# A minibinder against a sunflower pentatricopeptide repeat protein

The target was a putative pentatricopeptide repeat protein from the sunflower, Helianthus annuus, possibly a single domain of it. Its binding site lay toward the C-terminus, across several helices and their connecting loops. The binder was a chain of 69 residues with three helices.

Target sequence: MYGTVVNGLCKAGHTSKALELLRFMEASSCKPNVYQYNTIIDSLCKDKMVDHALEIFAKMVEKGVVADRNLAMDLFDELCLKGLKPNVRTYTVMISVYCQEGLFGIAKEFVRKREENGYLPNSVTYNVIVQEFLKQNEFQEANIFLEEMIDRGFFPDATTFSLLLHLTPSIRQDSPMQTIVQKLVNL

Starting binder: MEKPLKNLLFTLMRAFIRRLKKKKLSKDQEKIWREIKKQMKKASKSGFSFEEIIEILLAAHALLQKIEQ

Predicted starting complex, target first:
Amino acid sequence: MYGTVVNGLCKAGHTSKALELLRFMEASSCKPNVYQYNTIIDSLCKDKMVDHALEIFAKMVEKGVVADRNLAMDLFDELCLKGLKPNVRTYTVMISVYCQEGLFGIAKEFVRKREENGYLPNSVTYNVIVQEFLKQNEFQEANIFLEEMIDRGFFPDATTFSLLLHLTPSIRQDSPMQTIVQKLVNL
Amino acid sequence: MEKPLKNLLFTLMRAFIRRLKKKKLSKDQEKIWREIKKQMKKASKSGFSFEEIIEILLAAHALLQKIEQ
Repeated sequence: MYGTVVNGLCKAGHTSKALELLRFMEASSCKPNVYQYNTIIDSLCKDKMVDHALEIFAKMVEKGVVADRNLAMDLFDELCLKGLKPNVRTYTVMISVYCQEGLFGIAKEFVRKREENGYLPNSVTYNVIVQEFLKQNEFQEANIFLEEMIDRGFFPDATTFSLLLHLTPSIRQDSPMQTIVQKLVNL
Repeated sequence: MEKPLKNLLFTLMRAFIRRLKKKKLSKDQEKIWREIKKQMKKASKSGFSFEEIIEILLAAHALLQKIEQ
């Protein structure tokens, strides 16, 4: 019932009212489905409210509503076509989504295109890229971005380092370097 | 699989070593830094085995954590 009203409000150009109804559904036993989220996101994009559309997209993912890959791609394409500049949070989410879907070529191209538009990757962005490639066992690509981030003066964070160690073979505990590590911990 | 991961670890090891070269070290930290450099020199002569890279990387990381607390 509420889903039909959401769709009708979007078709009539009443996106704000559709959003209010969506929030009401989220608080009730009538949880929105993927179709209603997608309809709202599309309506927000038509109203040039891409940042709000990305917020709703993030909410879908948080609530475990499986996001349509085509919708995600359309939203990211719409951002690019409108020349909008996503903030670091949105950028990080987009890179994560592309990598998790196995779309590494698209993720790389998106990073390079953003650089062309005056947004240089920062330390957070590089660490996310390397981490996502490591999680997917794409070690050659991870190394390319790791070298690039280091050359640009950024440094791997604790999460990146921890992922690398998790992937390595066990080392012997009695090695000379392990003795040094233990001394450092005790100081 | 092993070669790309080894290259990754070697790149990271060099990054930590480069960062350590720029740090001001206490007397106790300088002793540890000298031992890391000694192991680096030894590993360089043997061609940097997988285990040598990991061991040096862990020691360099631990020293950096202590300096940057």

All structures and changes in binding described here were computed, not measured. In each round a script made replacements in the incumbent, the best design so far. Positions up to 69 below are the binder's, and all higher numbers are the target's.

## The faces of helices 1 and 3

The first round changed F to Y at position 16 and L to V at position 58. F16, in helix 1, had rested on the target's F155 and F161, and L58, in helix 3, on L165 and I171. The resulting binder was predicted to bind far more avidly, and it became the incumbent. Y16 kept both aromatic partners, while V58 only grazed L165 and V181. A shorter side chain may have let helix 3 settle more comfortably, but the contacts did not explain the gain, and neither replacement could be credited alone.

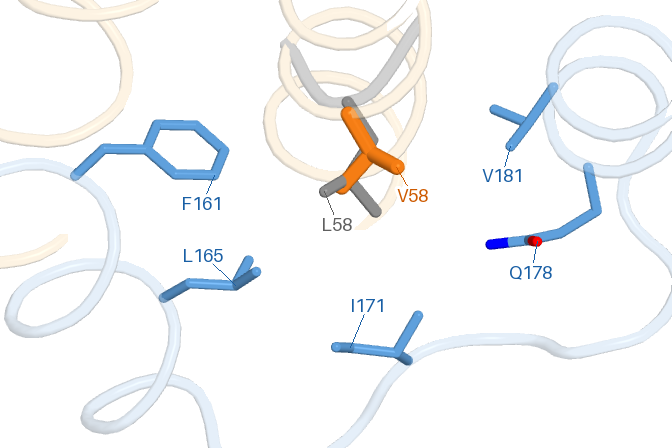
The replacement of L (gray) by V (orange) at position 58, with target residues F161, L165, I171, Q178 and V181 in blue. These views use one predicted model apiece and draw its polar contacts as dashes; the discussion ignores those that don't recur across predictions.

Round 2 changed A to G at position 15, in helix 1, where the alanine's methyl group lay against the target's I150. With this replacement, the target was expected to be held more weakly. G15 made only faint contact with I150 and F155. Glycine removes a small hydrophobic surface and makes a helix less stable, and either effect could have accounted for the loss.

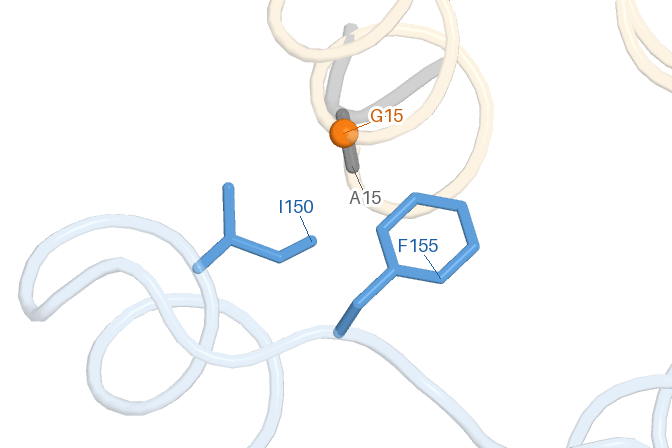
A to G at position 15, beside the target's I150 and F155.

Round 3 changed A to I at position 59, a helix 3 residue touching the target's M177. The modelled complex was much weaker. I59 reached I180 as well as M177, but in helix 1, L8 lost L134 and F139 while gaining L146. The branched side chain probably needed more room than was available and shifted the binder on its site.

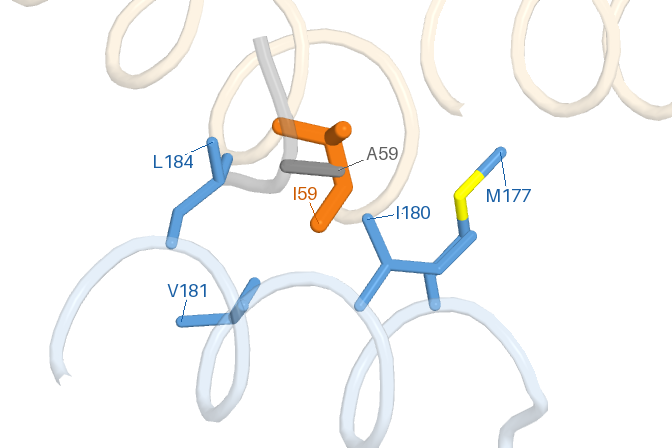
A to I at position 59, with the target's M177, I180, V181 and L184.

Round 4 changed R to Q at position 19, in helix 1, where arginine lay against the target's F155. The model estimated that this diminished binding. Q19 still touched F155, but the binder's L64 no longer did. Arginine's long chain and flat, charged tip suit an aromatic face, and the shorter, neutral glutamine may have covered the ring less well.

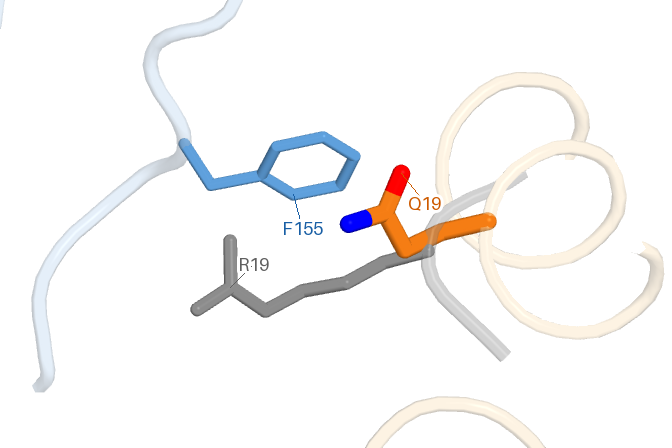
R to Q at position 19, beside the target's F155.

Round 5 changed Y to W at position 16 and I to R at position 56. Y16 had lain on the target's F155 and F161, while I56, in helix 3, had just brushed M177. The binder's hold was predicted to loosen greatly. No reliable bound arrangement emerged, so the new contacts were unknown. An oversized ring or a charge beside a hydrophobic patch could each have been responsible.

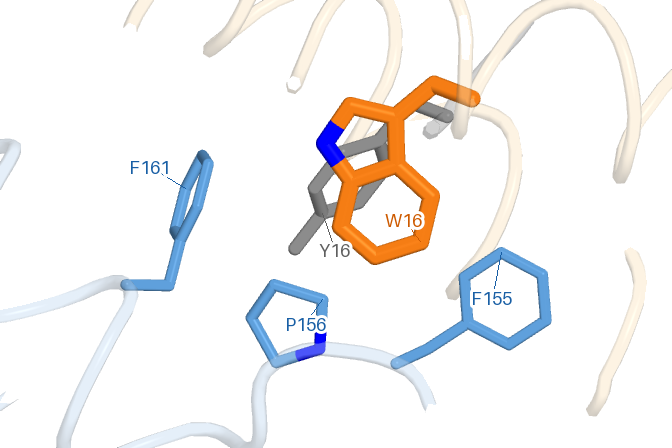
Y to W at position 16, with the target's F155, P156 and F161.

Round 6 changed M to L at position 1 and A to L at position 15. M1, at the binder's N-terminus, had touched the target's F139, and A15 had touched I150. This variant was expected to bind far less avidly than the incumbent. Both leucines retained those partners, yet L8 lost L134 and L164, and T11 lost L146. Extra bulk at position 15 may have displaced helix 1, although the terminal replacement could not be ruled out.

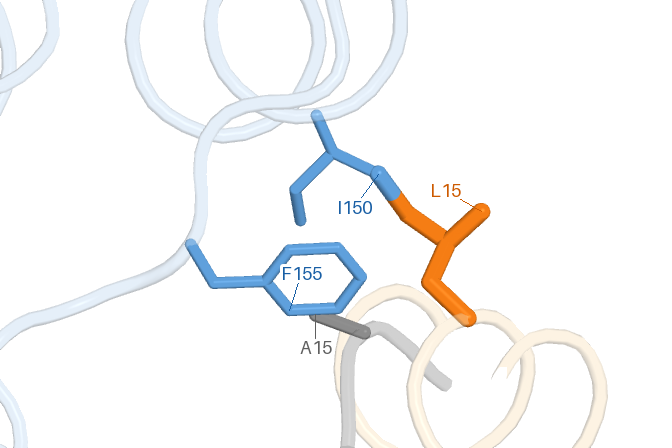
A to L at position 15, beside the target's I150 and F155.

## The rim of the interface

Round 7 changed E to Q at position 35, in helix 2, and E to L at position 51, in helix 3. E35 had leaned on the target's I180, and E51 had formed a salt bridge with R172. With both adopted, the target was predicted to be held more weakly. Q35 stayed on I180, and L51 still touched R172 but could not pair with its charge. The missing salt bridge was a plausible cause, though it was not tested separately.

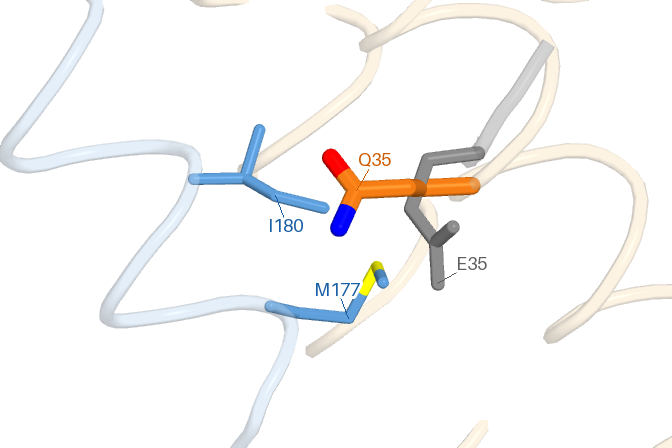
E to Q at position 35, with the target's M177 and I180.

Round 8 changed R to Q at position 18, a helix 1 residue that only skimmed the target's I150 and D151. The computed complex was about as tight as before, and the incumbent stayed. Q18 had no persistent partner on the target. The arginine had apparently contributed little, even with an aspartate nearby.

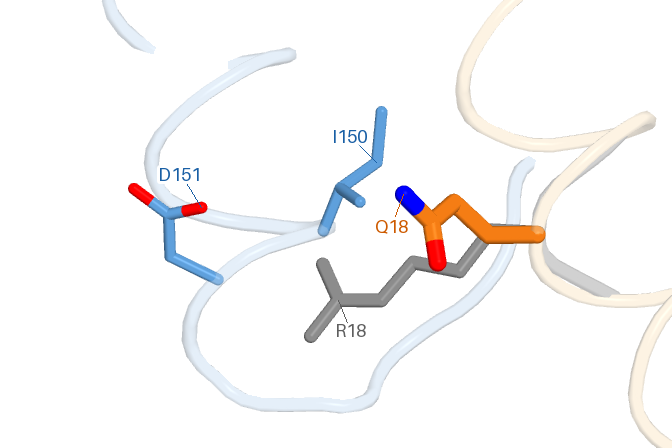
R to Q at position 18, near the target's I150 and D151.

Round 9 changed L to V at position 5, in helix 1, and A to R at position 62, in helix 3. These had contacted the target's L167 and V181, respectively. The model estimated essentially no change in binding, and the pair was not kept. V5 touched F139 as well as L167, and R62 remained on V181. Arginine may have fitted by laying its hydrocarbon stem on the target and turning its charge toward water.

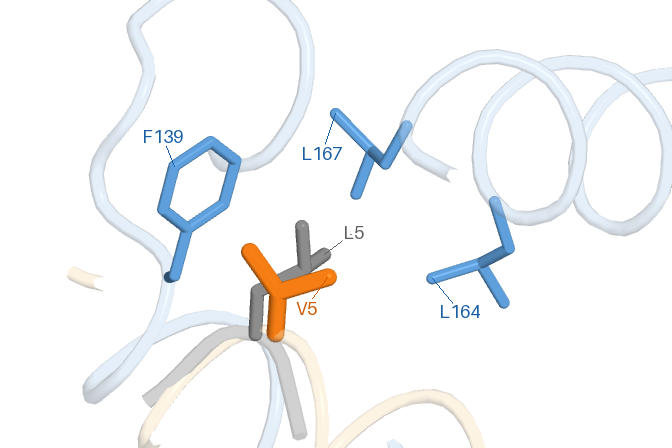
L to V at position 5, with the target's F139, L164 and L167.

## The middle of helix 1 and the end of helix 3

Round 10 changed L to I at position 12 and A to K at position 15. L12 had sat among the target's P156, F161 and L164, and A15 against I150. The predicted hold loosened sharply, and the model could not place the binder with confidence. A long, charged residue at position 15 may have crowded the interface, as leucine seemed to, but isoleucine's branching near the backbone could also have spoiled the fit at position 12.

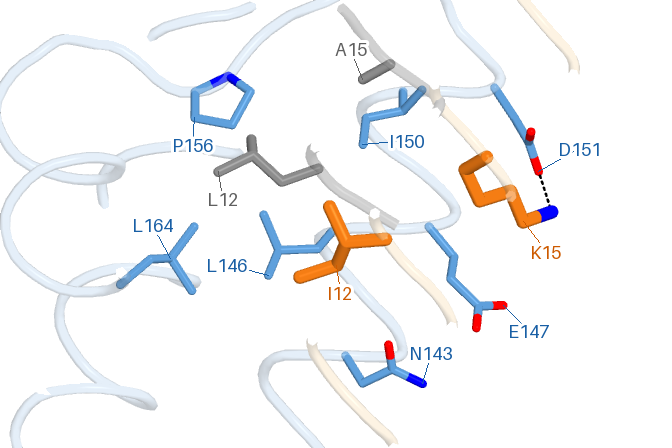
L to I at position 12 and A to K at position 15, with target residues including L146, I150, P156 and L164.

Round 11 changed L to M at position 64 and K to R at position 66, both in helix 3. L64 had touched the target's F155, and K66 had touched L187. This binder was expected to bind less avidly than the incumbent. R66 lay against L184 and L187 and hydrogen-bonded to their backbone, whereas M64 made no lasting contact. Uncovering part of F155 may have cost more than the new bonds returned.

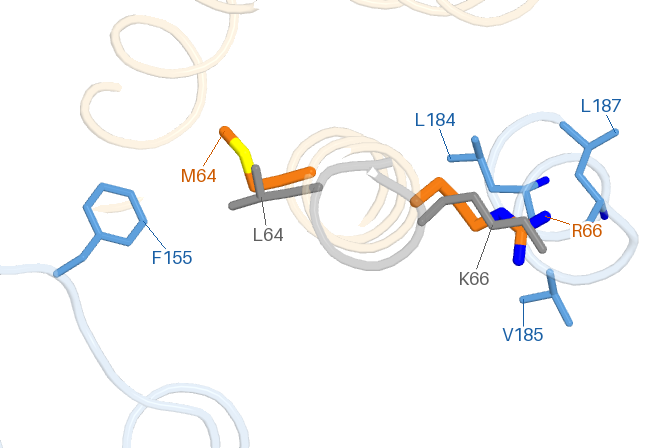
L to M at position 64 and K to R at position 66, with the target's F155, L184, V185 and L187.

Round 12 changed T to H at position 11, in helix 1. The threonine had hydrogen-bonded to the target's N143 while fitting against L146 and E147. With histidine there, the target was predicted to be held much more weakly. H11 kept only E147, and nearby L8 lost L134 and F139. The ring probably could not reproduce threonine's combination of a compact shape and a well-placed hydroxyl group.

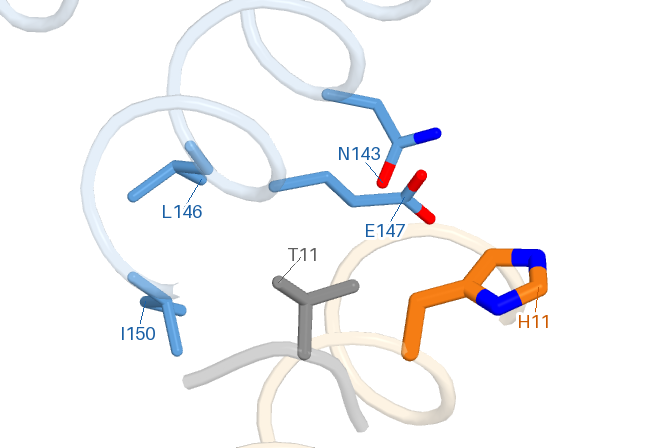
T to H at position 11, with the target's N143, L146, E147 and I150.

Round 13 changed L to F at position 12, again the residue lying among the target's P156, F161 and L164. The modelled complex was tighter, and this design became the incumbent. F12 kept P156 and L164, gave up F161, and reached L146 and T160. The broad, flat ring seemed to fill this largely hydrophobic hollow better than leucine had.

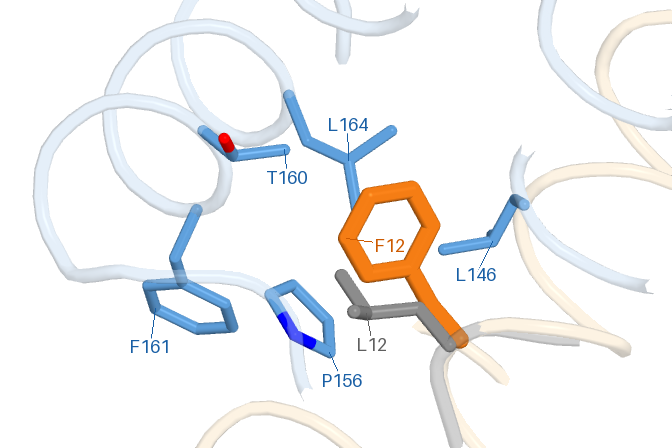
L to F at position 12, among the target's L146, P156, T160, F161 and L164.

## Helix 2, the following loop and the flanks

Round 14 changed E to D at position 35 and I to L at position 36, both in helix 2. E35 had rested on the target's I180, and I36 had lightly touched M177 and I180. The model estimated that binding was about unchanged, so the incumbent stood. D35 kept I180 and added a salt bridge with K183, while L36 settled on M177. Water competes for exposed charges, which may explain why the new ion pair brought no evident gain.

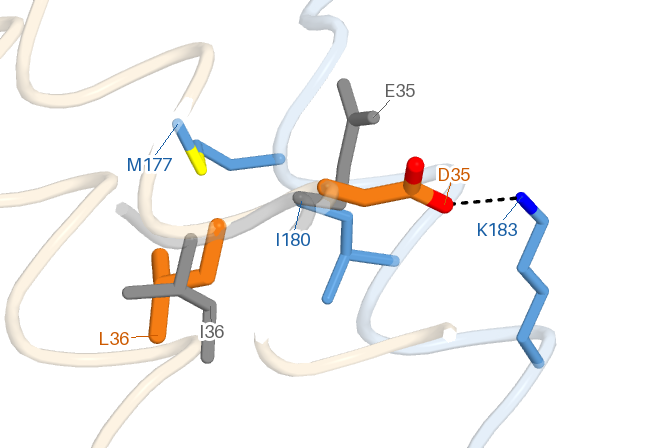
E to D at position 35 and I to L at position 36, with the target's M177, I180 and K183.

Round 15 changed L to V at position 8, in helix 1. The leucine had spread across the target's F139, A142, N143, L146 and L164. The binder's grip was predicted to stay about the same, and the replacement was not carried forward. V8 touched only F139 and N143, but F12 picked up F161. That adjustment may have compensated for the smaller side chain.

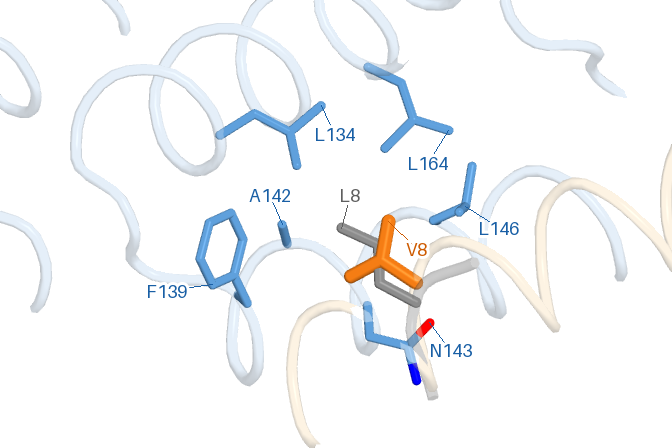
L to V at position 8, with the target's L134, F139, A142, N143, L146 and L164.

Round 16 changed G to N at position 47, in the loop between helices 2 and 3, where glycine had no regular contact with the target. This binder was expected to bind more avidly, and it became the incumbent. N47 did not engage the target either. Elsewhere, R14 gained a salt bridge with D151 and A15 reached F155 and P156, while L8, L9 and I54 lost some contacts. The effect was presumably indirect, perhaps a change in the loop that altered how the helices sat.

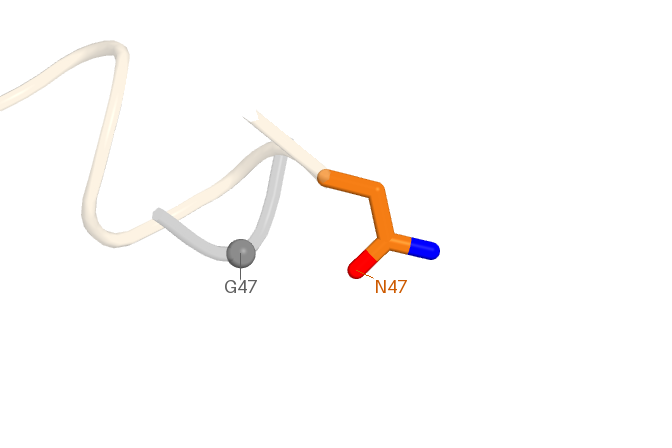
G to N at position 47, with the old binder laid onto the new pose and no target residue near enough to be drawn.

Round 17 changed T to K at position 11 and R to N at position 18. T11 had retained its hydrogen bond to the target's N143 and its contacts with L146 and E147, and R18 now lay against I150. With this pair, the predicted hold on the target was far weaker. K11 formed a salt bridge with E147 but lost N143 and L146, and N18 had no stable partner. P4 and L5 also left F139, suggesting that helix 1 had moved. Given the earlier results with histidine at 11 and glutamine at 18, losing the threonine was the likelier cause.

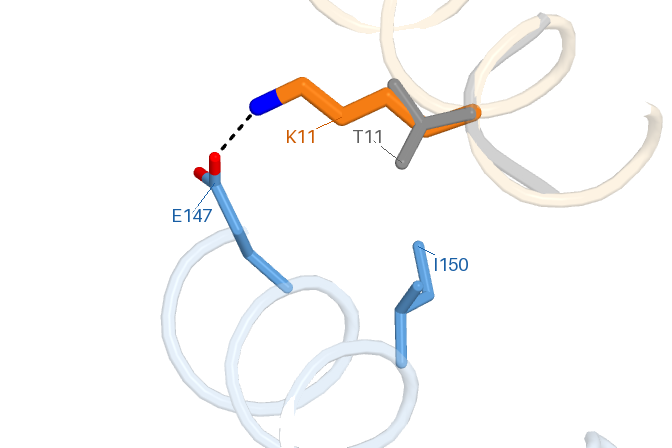
T to K at position 11, with the old binder laid onto the new pose, near the target's E147 and I150.

Round 18 changed F to R at position 50, in helix 3, where the ring lay on the target's L167 and T168. The computed complex was essentially no different in strength, and the incumbent stayed. R50 remained against L167 and hydrogen-bonded to its backbone. The polar bond may have offset the lost aromatic packing.

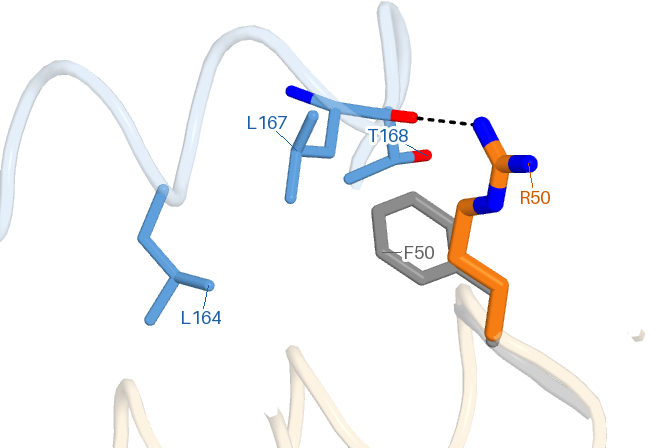
F to R at position 50, with the target's L164, L167 and T168.

## What the target wants from a binder

The best design was that of round 16. It carried F to Y at position 16, L to V at position 58, L to F at position 12 and G to N at position 47. Its interface was modelled with confidence, and it was predicted to bind far better than the starting design.

Final binder: MEKPLKNLLFTFMRAYIRRLKKKKLSKDQEKIWREIKKQMKKASKSNFSFEEIIEILVAAHALLQKIEQ

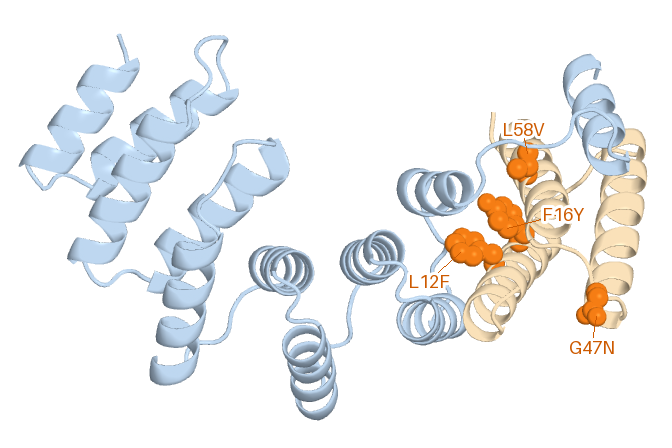
The whole final complex, with the target in pale blue, the binder in pale orange and the side chains that differ from the start as orange spheres.

The predictions favored a closely fitted helix 1. Position 11 did best as threonine, small and able to bond to the target's N143. Position 12 preferred phenylalanine in the hollow bounded by L146, P156, T160 and L164, and position 15 preferred alanine against I150. The target's F155 was best served by Y16, R19 and L64, although only the arginine was tested alone.

In helix 3, the predictions favored a small alanine at position 59 against the target's M177, valine at 58 in combination with Y16, and probably an acidic residue at 51 near R172. Asparagine was preferred to glycine at loop position 47. Positions 5, 8, 18, 35, 36, 50 and 62 tolerated at least one substitute, some only tested in pairs.

The changes to avoid were added bulk at positions 11 and 59, glycine and probably any large residue at 15, and the combination of W16 with R56. New salt bridges and hydrogen bonds did not reliably improve predicted binding, particularly when they came with a loss of close packing.